# Recognition of PqqD by a nanobody

An aspartate projects from a helix of the target, and the nanobody's first binding loop, CDR1, gathers around its carboxylate. The target is coenzyme PQQ synthesis protein D (PqqD) from Eubacteriales. All structures and binding effects described here are computed, and only experiment could confirm them.

Target sequence: MKIRDGFMLHEVAGQWVIVPLGERVVEFNGIMMLTESGALLWKVLEKDVSEEELVQAVLMEYFVDAETAKRDVREFIEDIRGKGLLE

Starting nanobody: EVQLVESGGGLVQPGGSLRLSCAASGFSFRIYAMSWVRQAPGKGLEWIGRIGVDGRTRYNPSLQSLVTISRDNSKNTLYLQMNSLRAEDTATYYCARESPAFSGELAYWGQGTTVTVSS

Computed backbone of the complex, before any changes:
């Protein structure tokens, strides 16, 4: 799974934002703000990766339970998918 | 089975202080930003503030001098300290968890705890 082309991830004043570019400007209603953990996973999704690779990214960055992290990653995927951001 | 359970509400006199707690379960608490929101009787929702993954806080400017938000990741607990309480601070207080992806989207809410400020 991979993030659709046409977005720029940028950090402004300690806030992660994704900026639609080109055709995405018309398709999306402006910039979207990511959480810190959302930005971590977005960066991983800039390449084609598995759900397991996303879970490993969470586990490498945070001291959290592996089974609970799988649930968190699934919710992240559904949020991204729900906004039409996944290929 | 995300659960957020607020506690610590009750009756307090004007000028008093109160600390609310929010016990979280069913998600990796430390990787989410958390917010407090209140609703006075017959009024709309009023955002109080948030605490991020890194522990940085942001507050509603109108409430900034009255409140402090903190979190204890080892206990999966969010806190709201309120000081110098006034009658207009009478409300139901909710904790809320942001979306895992998007900042400012409050995805899950607790049932609320009621604070009454009265003589």
């Amino acid at each position: 799974m991979k993030i659709r082309d046409g977005f720029m991830l940028h950090e402004v004043a300690g806030q992660w934002v994704i900026v639609p570019l080109g055709e995405r400007v018309v398709e999306f209603n402006g910039i979207m703000m990511l959480t810190e953990s959302g930005a971590l996973l977005w960066k991983v999704l800039e390449k084609d990766v598995s759900e397991e690779e996303l879970v490993q990214a969470v586990l490498m960055e945070y001291f959290v339970d592996a089974e609970t992290a799988k649930r968190d990653v699934r919710e992240f995927i559904e949020d991204i998918r729900g906004k039409g951001l996944l290929e | 089975e995300v659960q957020l359970v607020e506690s610590g509400g009750g009756l307090v006199q004007p000028g008093g202080s109160l600390r609310l707690s929010c016990a979280a379960s069913g998600f990796s608490f430390r990787i989410y930003a958390m917010s407090w929101v209140r609703q006075a009787p017959g009024k709309g929702l009023e955002w109080i503030g948030r605490i991020g993954v890194d522990g940085r806080t942001r507050y509603n400017p109108s409430l900034q001098s009255l409140v402090t938000i903190s979190r204890d990741n080892s206990k999966n607990t969010l806190y709201l300290q309120m000081n110098s309480l006034r009658a207009e601070d009478t409300a139901t207080y909710y904790c809320a968890r942001e979306s895992p992806a998007f900042s400012g989207e409050l995805a899950y809410w607790g049932q609320g705890t009621t604070v009454t400020v009265s003589s």

Numbering runs sequentially along each chain, without an antibody scheme, making that aspartate Asp72. Each round is compared with the parent, the best design so far.

## CDR1, CDR3 and the acidic helix

In round 1, the binder receives Ile31 to Leu and Tyr32 to Ser. Both original residues rest against target Asp72, which the tyrosine also hydrogen-bonds, while the isoleucine touches target Tyr62 and bonds to Ser37 through its backbone. The predicted outcome is a large decline in binding. No reliable pose emerges, so neither substitution can be singled out.

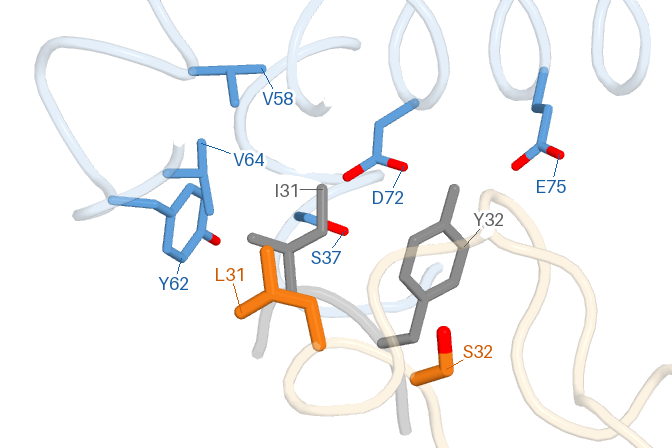
Ile31 to Leu and Tyr32 to Ser, with old side chains gray, new ones orange, and target residues including Tyr62 and Asp72 blue. Throughout, dashed lines are the polar contacts of just the one model drawn; the discussion ignores those that don't recur across predictions.

Round 2 combines Arg97 to Tyr with Ser103 to Leu. The arginine forms a salt bridge with target Glu75, and the serine pairs backbone to backbone with target Met33. All told, the variant is predicted to bind far more weakly. Its placement is uncertain, and either the lost charge or the added bulk could be responsible.

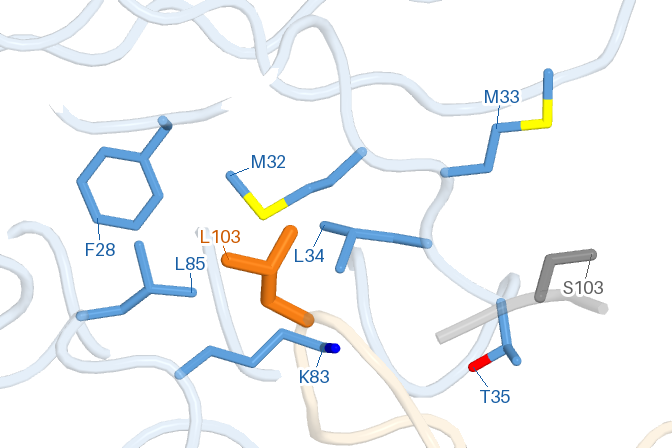
Ser103 to Leu, overlaid on the parent's pose near target Met33, Leu34 and Thr35.

Round 3 introduces Phe27 to Ala and Tyr32 to Arg. The phenylalanine only grazes target Thr68 and Asp72, whereas the tyrosine bonds to Asp72. Upon these substitutions, the complex is expected to form less readily. The new arginine makes a salt bridge to target Asp72 and a hydrogen bond to Ser37, but binder Ser28 and Arg30 leave target Val64, and Ser28 loses its backbone bond to the aspartate. An attractive charge pair apparently cannot make up for a loosened loop.

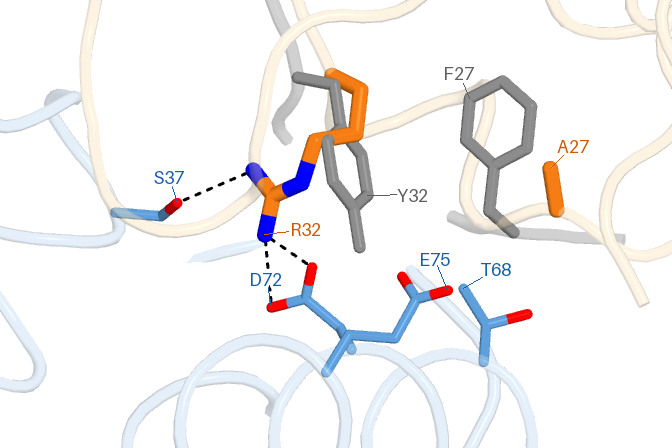
Tyr32 to Arg and Phe27 to Ala beside target Ser37, Thr68 and Asp72.

## The strand edge and its neighbors

Round 4 brings Gly52 to Glu and Ser103 to Ala. The glycine has no lasting contact, and the serine lies along target Met33. Under these substitutions, predicted binding is better, and both are carried forward.

Binder Glu52 lies against target Glu36 and hydrogen-bonds to its backbone. Binder Arg56 gains a salt bridge to that same glutamate, perhaps easing the approach of like charges, and a bond to the backbone of target Gly14. Binder Ala103 keeps the strand pairing and also touches target Thr35. Either substitution may contribute.

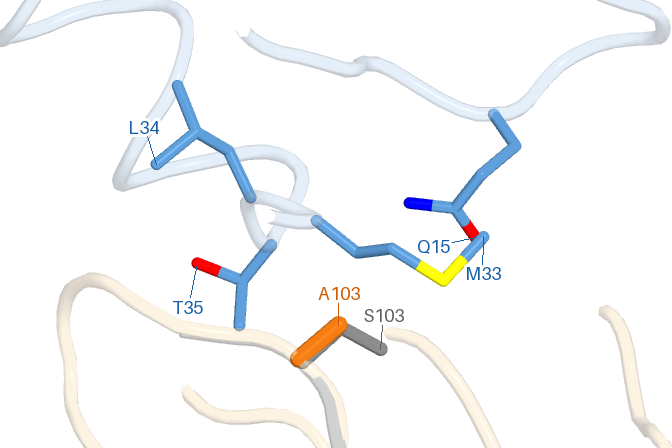
Ser103 to Ala beside target Met33, Leu34 and Thr35.

Round 5 tries Ala103 to Asn with Tyr108 to Asn. The alanine sits against target Met33 and Thr35, while the tyrosine just brushes target Glu75. As a result of the pair, much predicted affinity is lost. No dependable pose is found. Together with round 2, this suggests limited room at binder position 103, although neither round changes it alone.

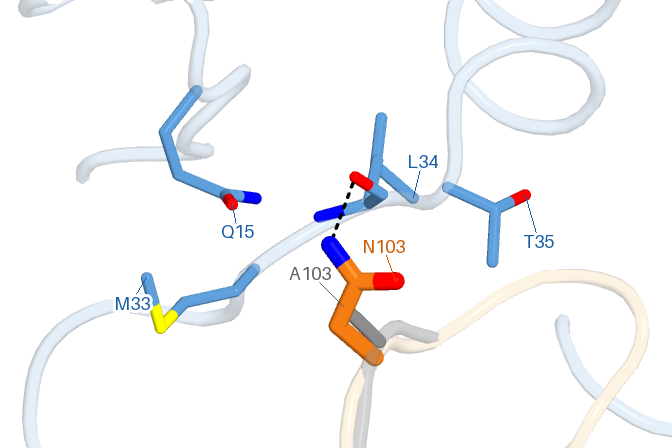
Ala103 to Asn near target Gln15, Met33 and Thr35.

In round 6, the binder's Ser99, which hydrogen-bonds to target Asp79, is changed to Lys. The computed outcome is a decline in binding. The lysine leans on the aspartate without forming a hydrogen bond or salt bridge. Its long side chain probably cannot place a donor where the short serine does.

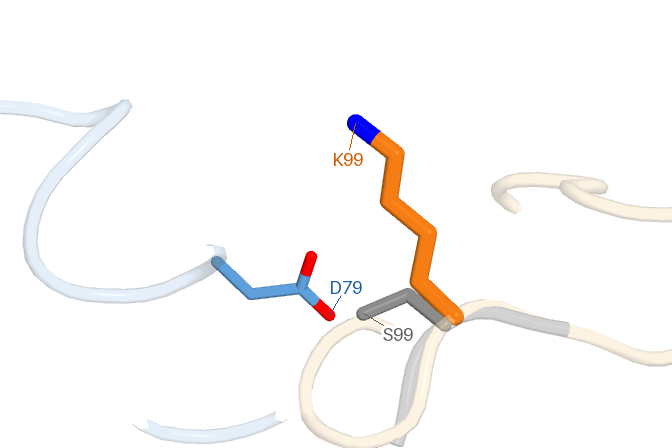
Ser99 to Lys beside target Asp79.

## Nonpolar surfaces beneath CDR1 and CDR3

Round 7 pairs Ile31 to Thr with Phe102 to Asn. The isoleucine contacts target Tyr62 and Asp72, and the phenylalanine nestles among target Leu34, Asp79, Ile80, Lys83 and Leu85. All told, the variant is expected to bind far more weakly. It cannot be placed with confidence. Both substitutions replace hydrophobic side chains with smaller polar ones, which likely cover these surfaces poorly.

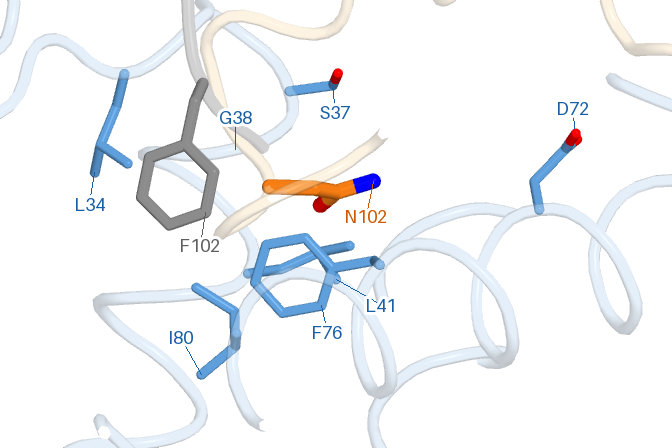
Phe102 to Asn, overlaid on the parent's pose, with target Leu34, Phe76 and Ile80.

Round 8 makes Tyr32 to Asn and Pro100 to Asn. The tyrosine engages target Asp72, and the proline rests on target Glu75 and Phe76 while its backbone bonds to Thr35. Upon these substitutions, the modelled complex forms much less readily. There is no trustworthy pose to explain why, though the loss of either ring could plausibly cost packing.

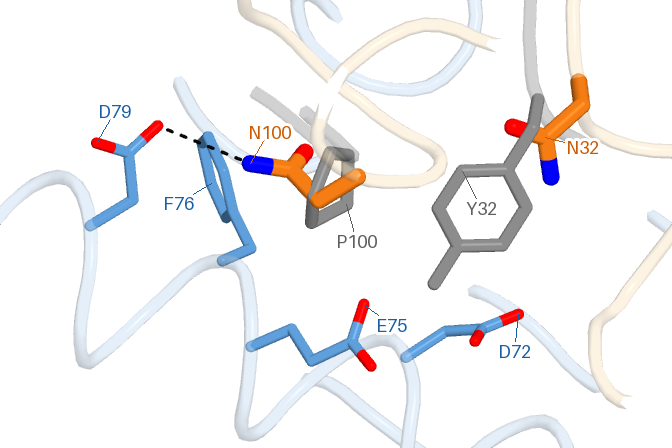
Pro100 to Asn and Tyr32 to Asn near target Asp72, Glu75 and Phe76.

Round 9 introduces Arg30 to Lys and Ala33 to Val. The arginine lies over target Val64, and the alanine scarcely reaches target Thr35. Under this pair, predicted binding is far worse. The lysine keeps its neighbor and adds a bond to the backbone of target Phe63. However, binder Ile31, Glu52 and Arg56 lose their hydrogen bonds to target Ser37, Glu36 and Gly14, respectively. One or both substitutions seem to shift how the loops sit.

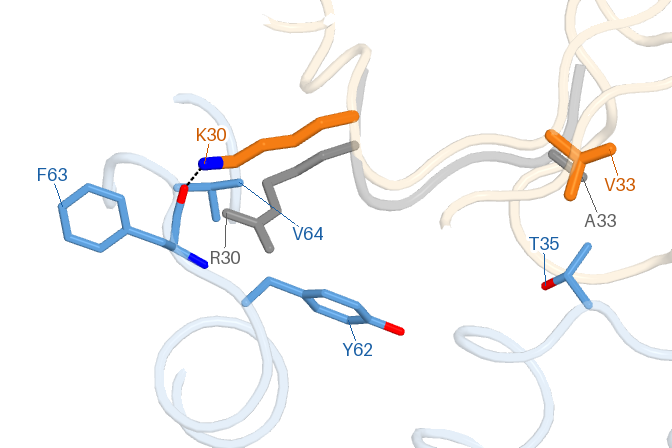
Arg30 to Lys and Ala33 to Val with target Thr35, Phe63 and Val64.

Round 10 takes Ile31 to Thr alone, replacing the side chain that meets target Tyr62 and Asp72. As a result, a great deal of computed affinity is lost. The threonine still touches target Tyr62 but gives up Asp72 and the backbone bond to Ser37, and binder Glu52 loses its hydrogen bond too. Isoleucine's size and shape probably help seat CDR1. This substitution is so costly alone that round 7 cannot establish the value of binder Phe102.

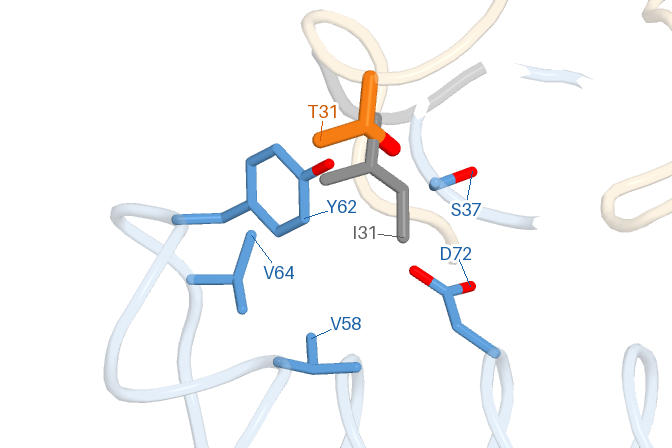
Ile31 to Thr among target Ser37, Val58, Tyr62 and Asp72.

## CDR2 and CDR3 around the target's strand-to-helix turn

In round 11, the binder undergoes Asp54 to Asn, at a position close to the like charge of target Glu36. The predicted outcome is an improvement in binding, and the variant becomes the parent. The asparagine makes only glancing contact with the glutamate, and binder Ile31 gains contact with target Val58. Relief of repulsion is the likely benefit, since the amide keeps aspartate's size without its charge.

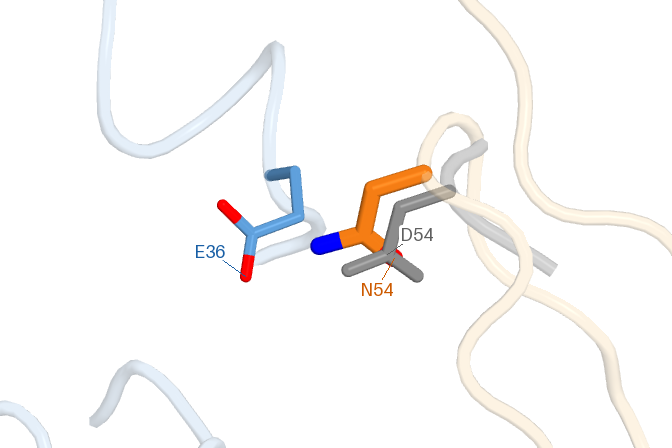
Asp54 to Asn beside target Glu36.

Round 12 tries Ser99 to Thr, again replacing the hydrogen-bond partner of target Asp79. All told, the variant is predicted to bind more weakly. Threonine retains a hydroxyl but only skims the aspartate, and binder Pro100 loses a backbone bond to target Gly38. Although binder Ala101 picks up a bond to the aspartate, the extra methyl appears to disturb a geometry that suits serine.

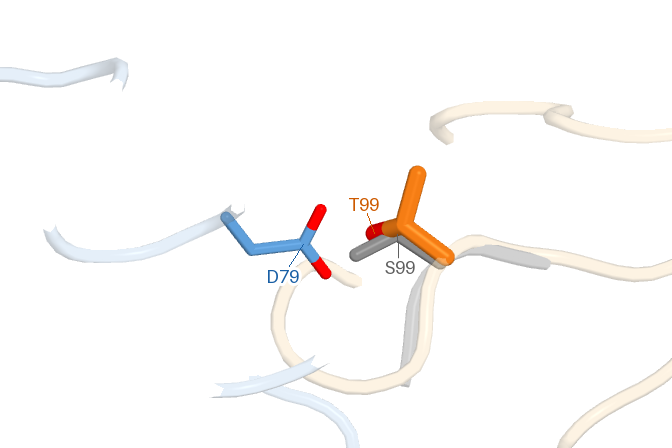
Ser99 to Thr beside target Asp79.

Round 13 combines Ser28 to Thr with Ala101 to Gly. The serine touches target Val64 and bonds to Asp72 through both backbone and side chain. The alanine pairs with the backbone of target Thr35 and contacts Phe76 and Ile80. Upon these substitutions, the complex is expected to form far less readily. The pose is unresolved, leaving crowding in CDR1 and added flexibility in CDR3 as possible causes.

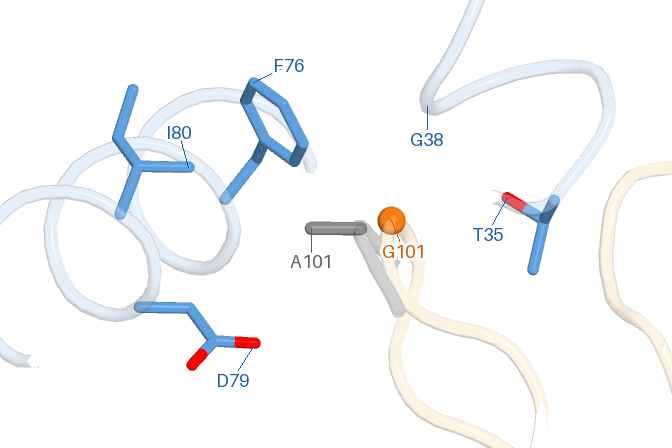
Ala101 to Gly near target Thr35, Phe76 and Ile80.

Round 14 reverses a charge with Arg58 to Glu, where the arginine lightly touches target Ala13. Under this substitution, predicted binding is essentially unaffected, and the parent is retained. The glutamate merely grazes target Gln15, suggesting that this peripheral position contributes little with either charge.

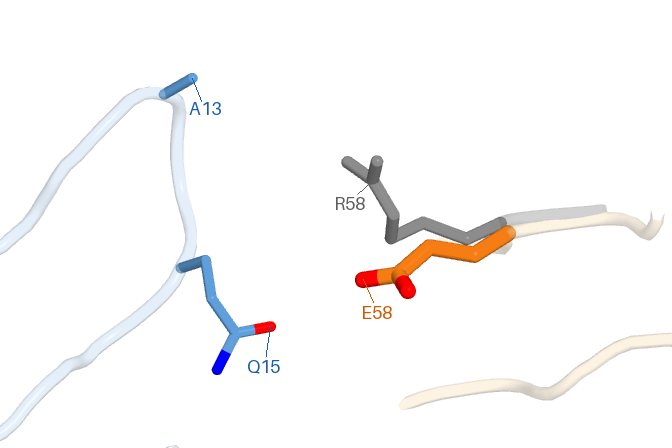
Arg58 to Glu near target Ala13 and Gln15.

Round 15 brings Val53 to Ile and Pro100 to Leu. The valine rests on target Glu36. The proline contacts target Glu75 and Phe76, with backbone bonds to Thr35, Ser37 and Gly38. As a result of the pair, predicted affinity is gained, and both substitutions pass into the parent.

Binder Ile53 now reaches target Tyr62 as well. Binder Leu100 fits against target Ser37, Asp72 and Phe76 and preserves the bonds to Thr35 and Gly38. The larger aliphatic side chains probably fill the interface better, but their contributions cannot be separated.

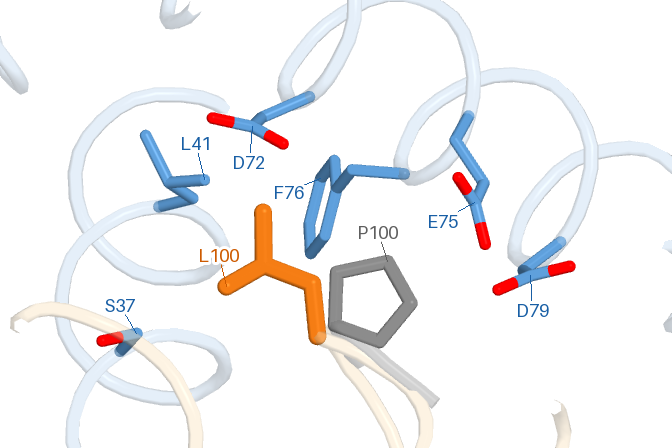
Pro100 to Leu among target Ser37, Leu41, Asp72 and Phe76.

## Along the target backbone from Met33 to Glu36

In round 16, the binder receives Ala103 to Gly, removing a methyl that lies by target Met33 and Thr35. The computed outcome is no appreciable change in binding, so the parent keeps alanine. Glycine loses the packing but holds the backbone bond to target Met33, which appears to matter more than the methyl.

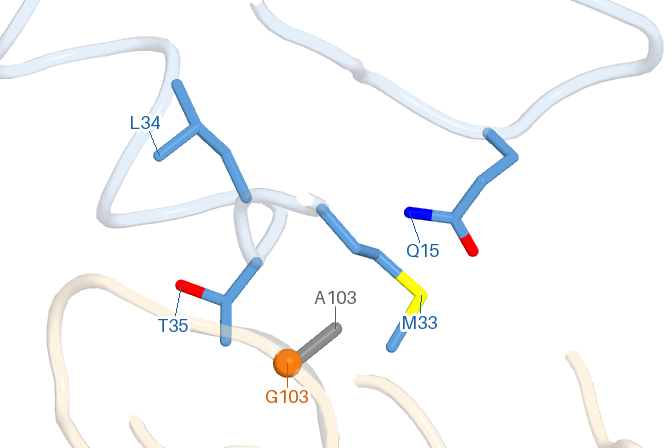
Ala103 to Gly beside target Met33, Leu34 and Thr35.

Round 17 makes Ala101 to Tyr, where the alanine touches target Phe76 and pairs with the backbone of Thr35. All told, the variant is predicted to bind far more weakly. The ring reaches target Leu34, Gly38, Trp42, Phe76 and Ile80. Meanwhile, binder Ser99 and Phe102 lose their interactions with target Asp79, and binder Leu100 leaves target Asp72. Accommodating the tyrosine probably displaces the loop, at a cost its new contacts do not repay.

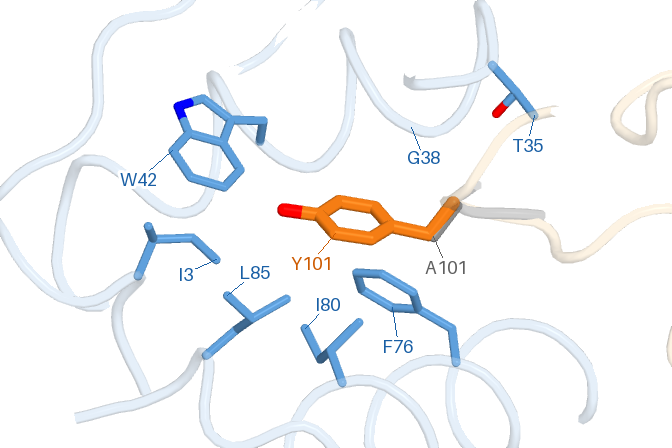
Ala101 to Tyr among target Gly38, Trp42, Phe76 and Ile80.

Round 18 applies Glu52 to Gly, restoring the starting residue. The glutamate lies against target Thr35 and Glu36 and bonds to the latter's backbone. Upon this substitution, the modelled complex forms less readily. Glycine makes no lasting contact, and a new bond from binder Asn54 to target Glu36 apparently does not compensate. This supports a contribution from Glu52 itself, which stays.

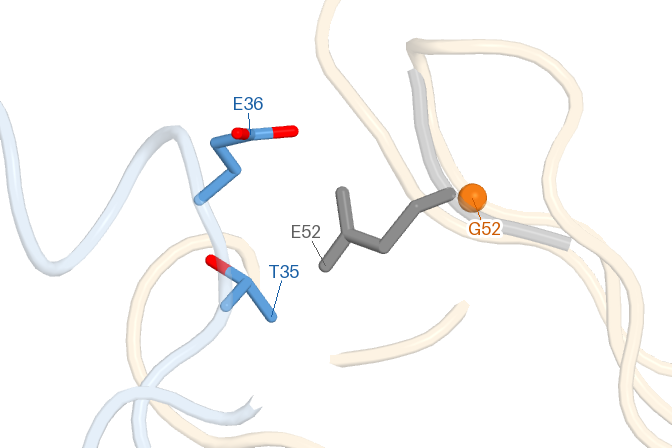
Glu52 to Gly beside target Thr35 and Glu36.

## The interface as a whole

The best design is the one from round 15, predicted to bind far better than the starting nanobody. It carries Gly52 to Glu, Val53 to Ile, Asp54 to Asn, Pro100 to Leu and Ser103 to Ala.

Final nanobody: EVQLVESGGGLVQPGGSLRLSCAASGFSFRIYAMSWVRQAPGKGLEWIGRIEINGRTRYNPSLQSLVTISRDNSKNTLYLQMNSLRAEDTATYYCARESLAFAGELAYWGQGTTVTVSS

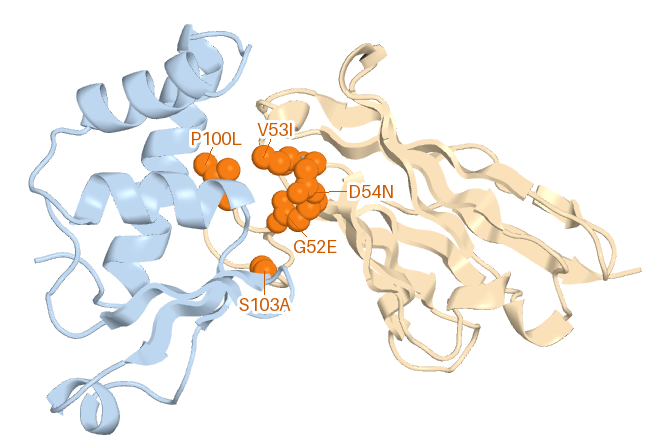
The final complex, with the target pale blue, the binder pale orange and side chains that differ from the start as orange spheres.

In CDR1, the predictions favor keeping the hydroxyls of Ser28 and Tyr32 on target Asp72, with hydrophobic Ile31 against target Tyr62. Of these, only Ile31 is tested alone. In CDR2, they favor a glutamate at 52 that reaches the backbone of target Glu36, a neutral residue at 54 near its carboxylate, and an aliphatic residue at 53.

In CDR3, the favored design has serine at 99 for target Asp79, leucine at 100 against target Phe76, and small residues at 101 and 103 whose backbones pair with target Thr35 and Met33. Alanine suits both, and glycine is tolerated at 103. Binder Phe102 covers a largely nonpolar patch, while binder Arg97 and Glu105 form salt bridges to target Glu75 and Lys83, though their individual worth is untested.

The predictions argue against a negative charge at binder position 54, a small polar residue at 31, a longer or branched one at 99, and bulk at 101 or, less certainly, 103. They favor new contacts only where the loops largely keep their existing hold on the target.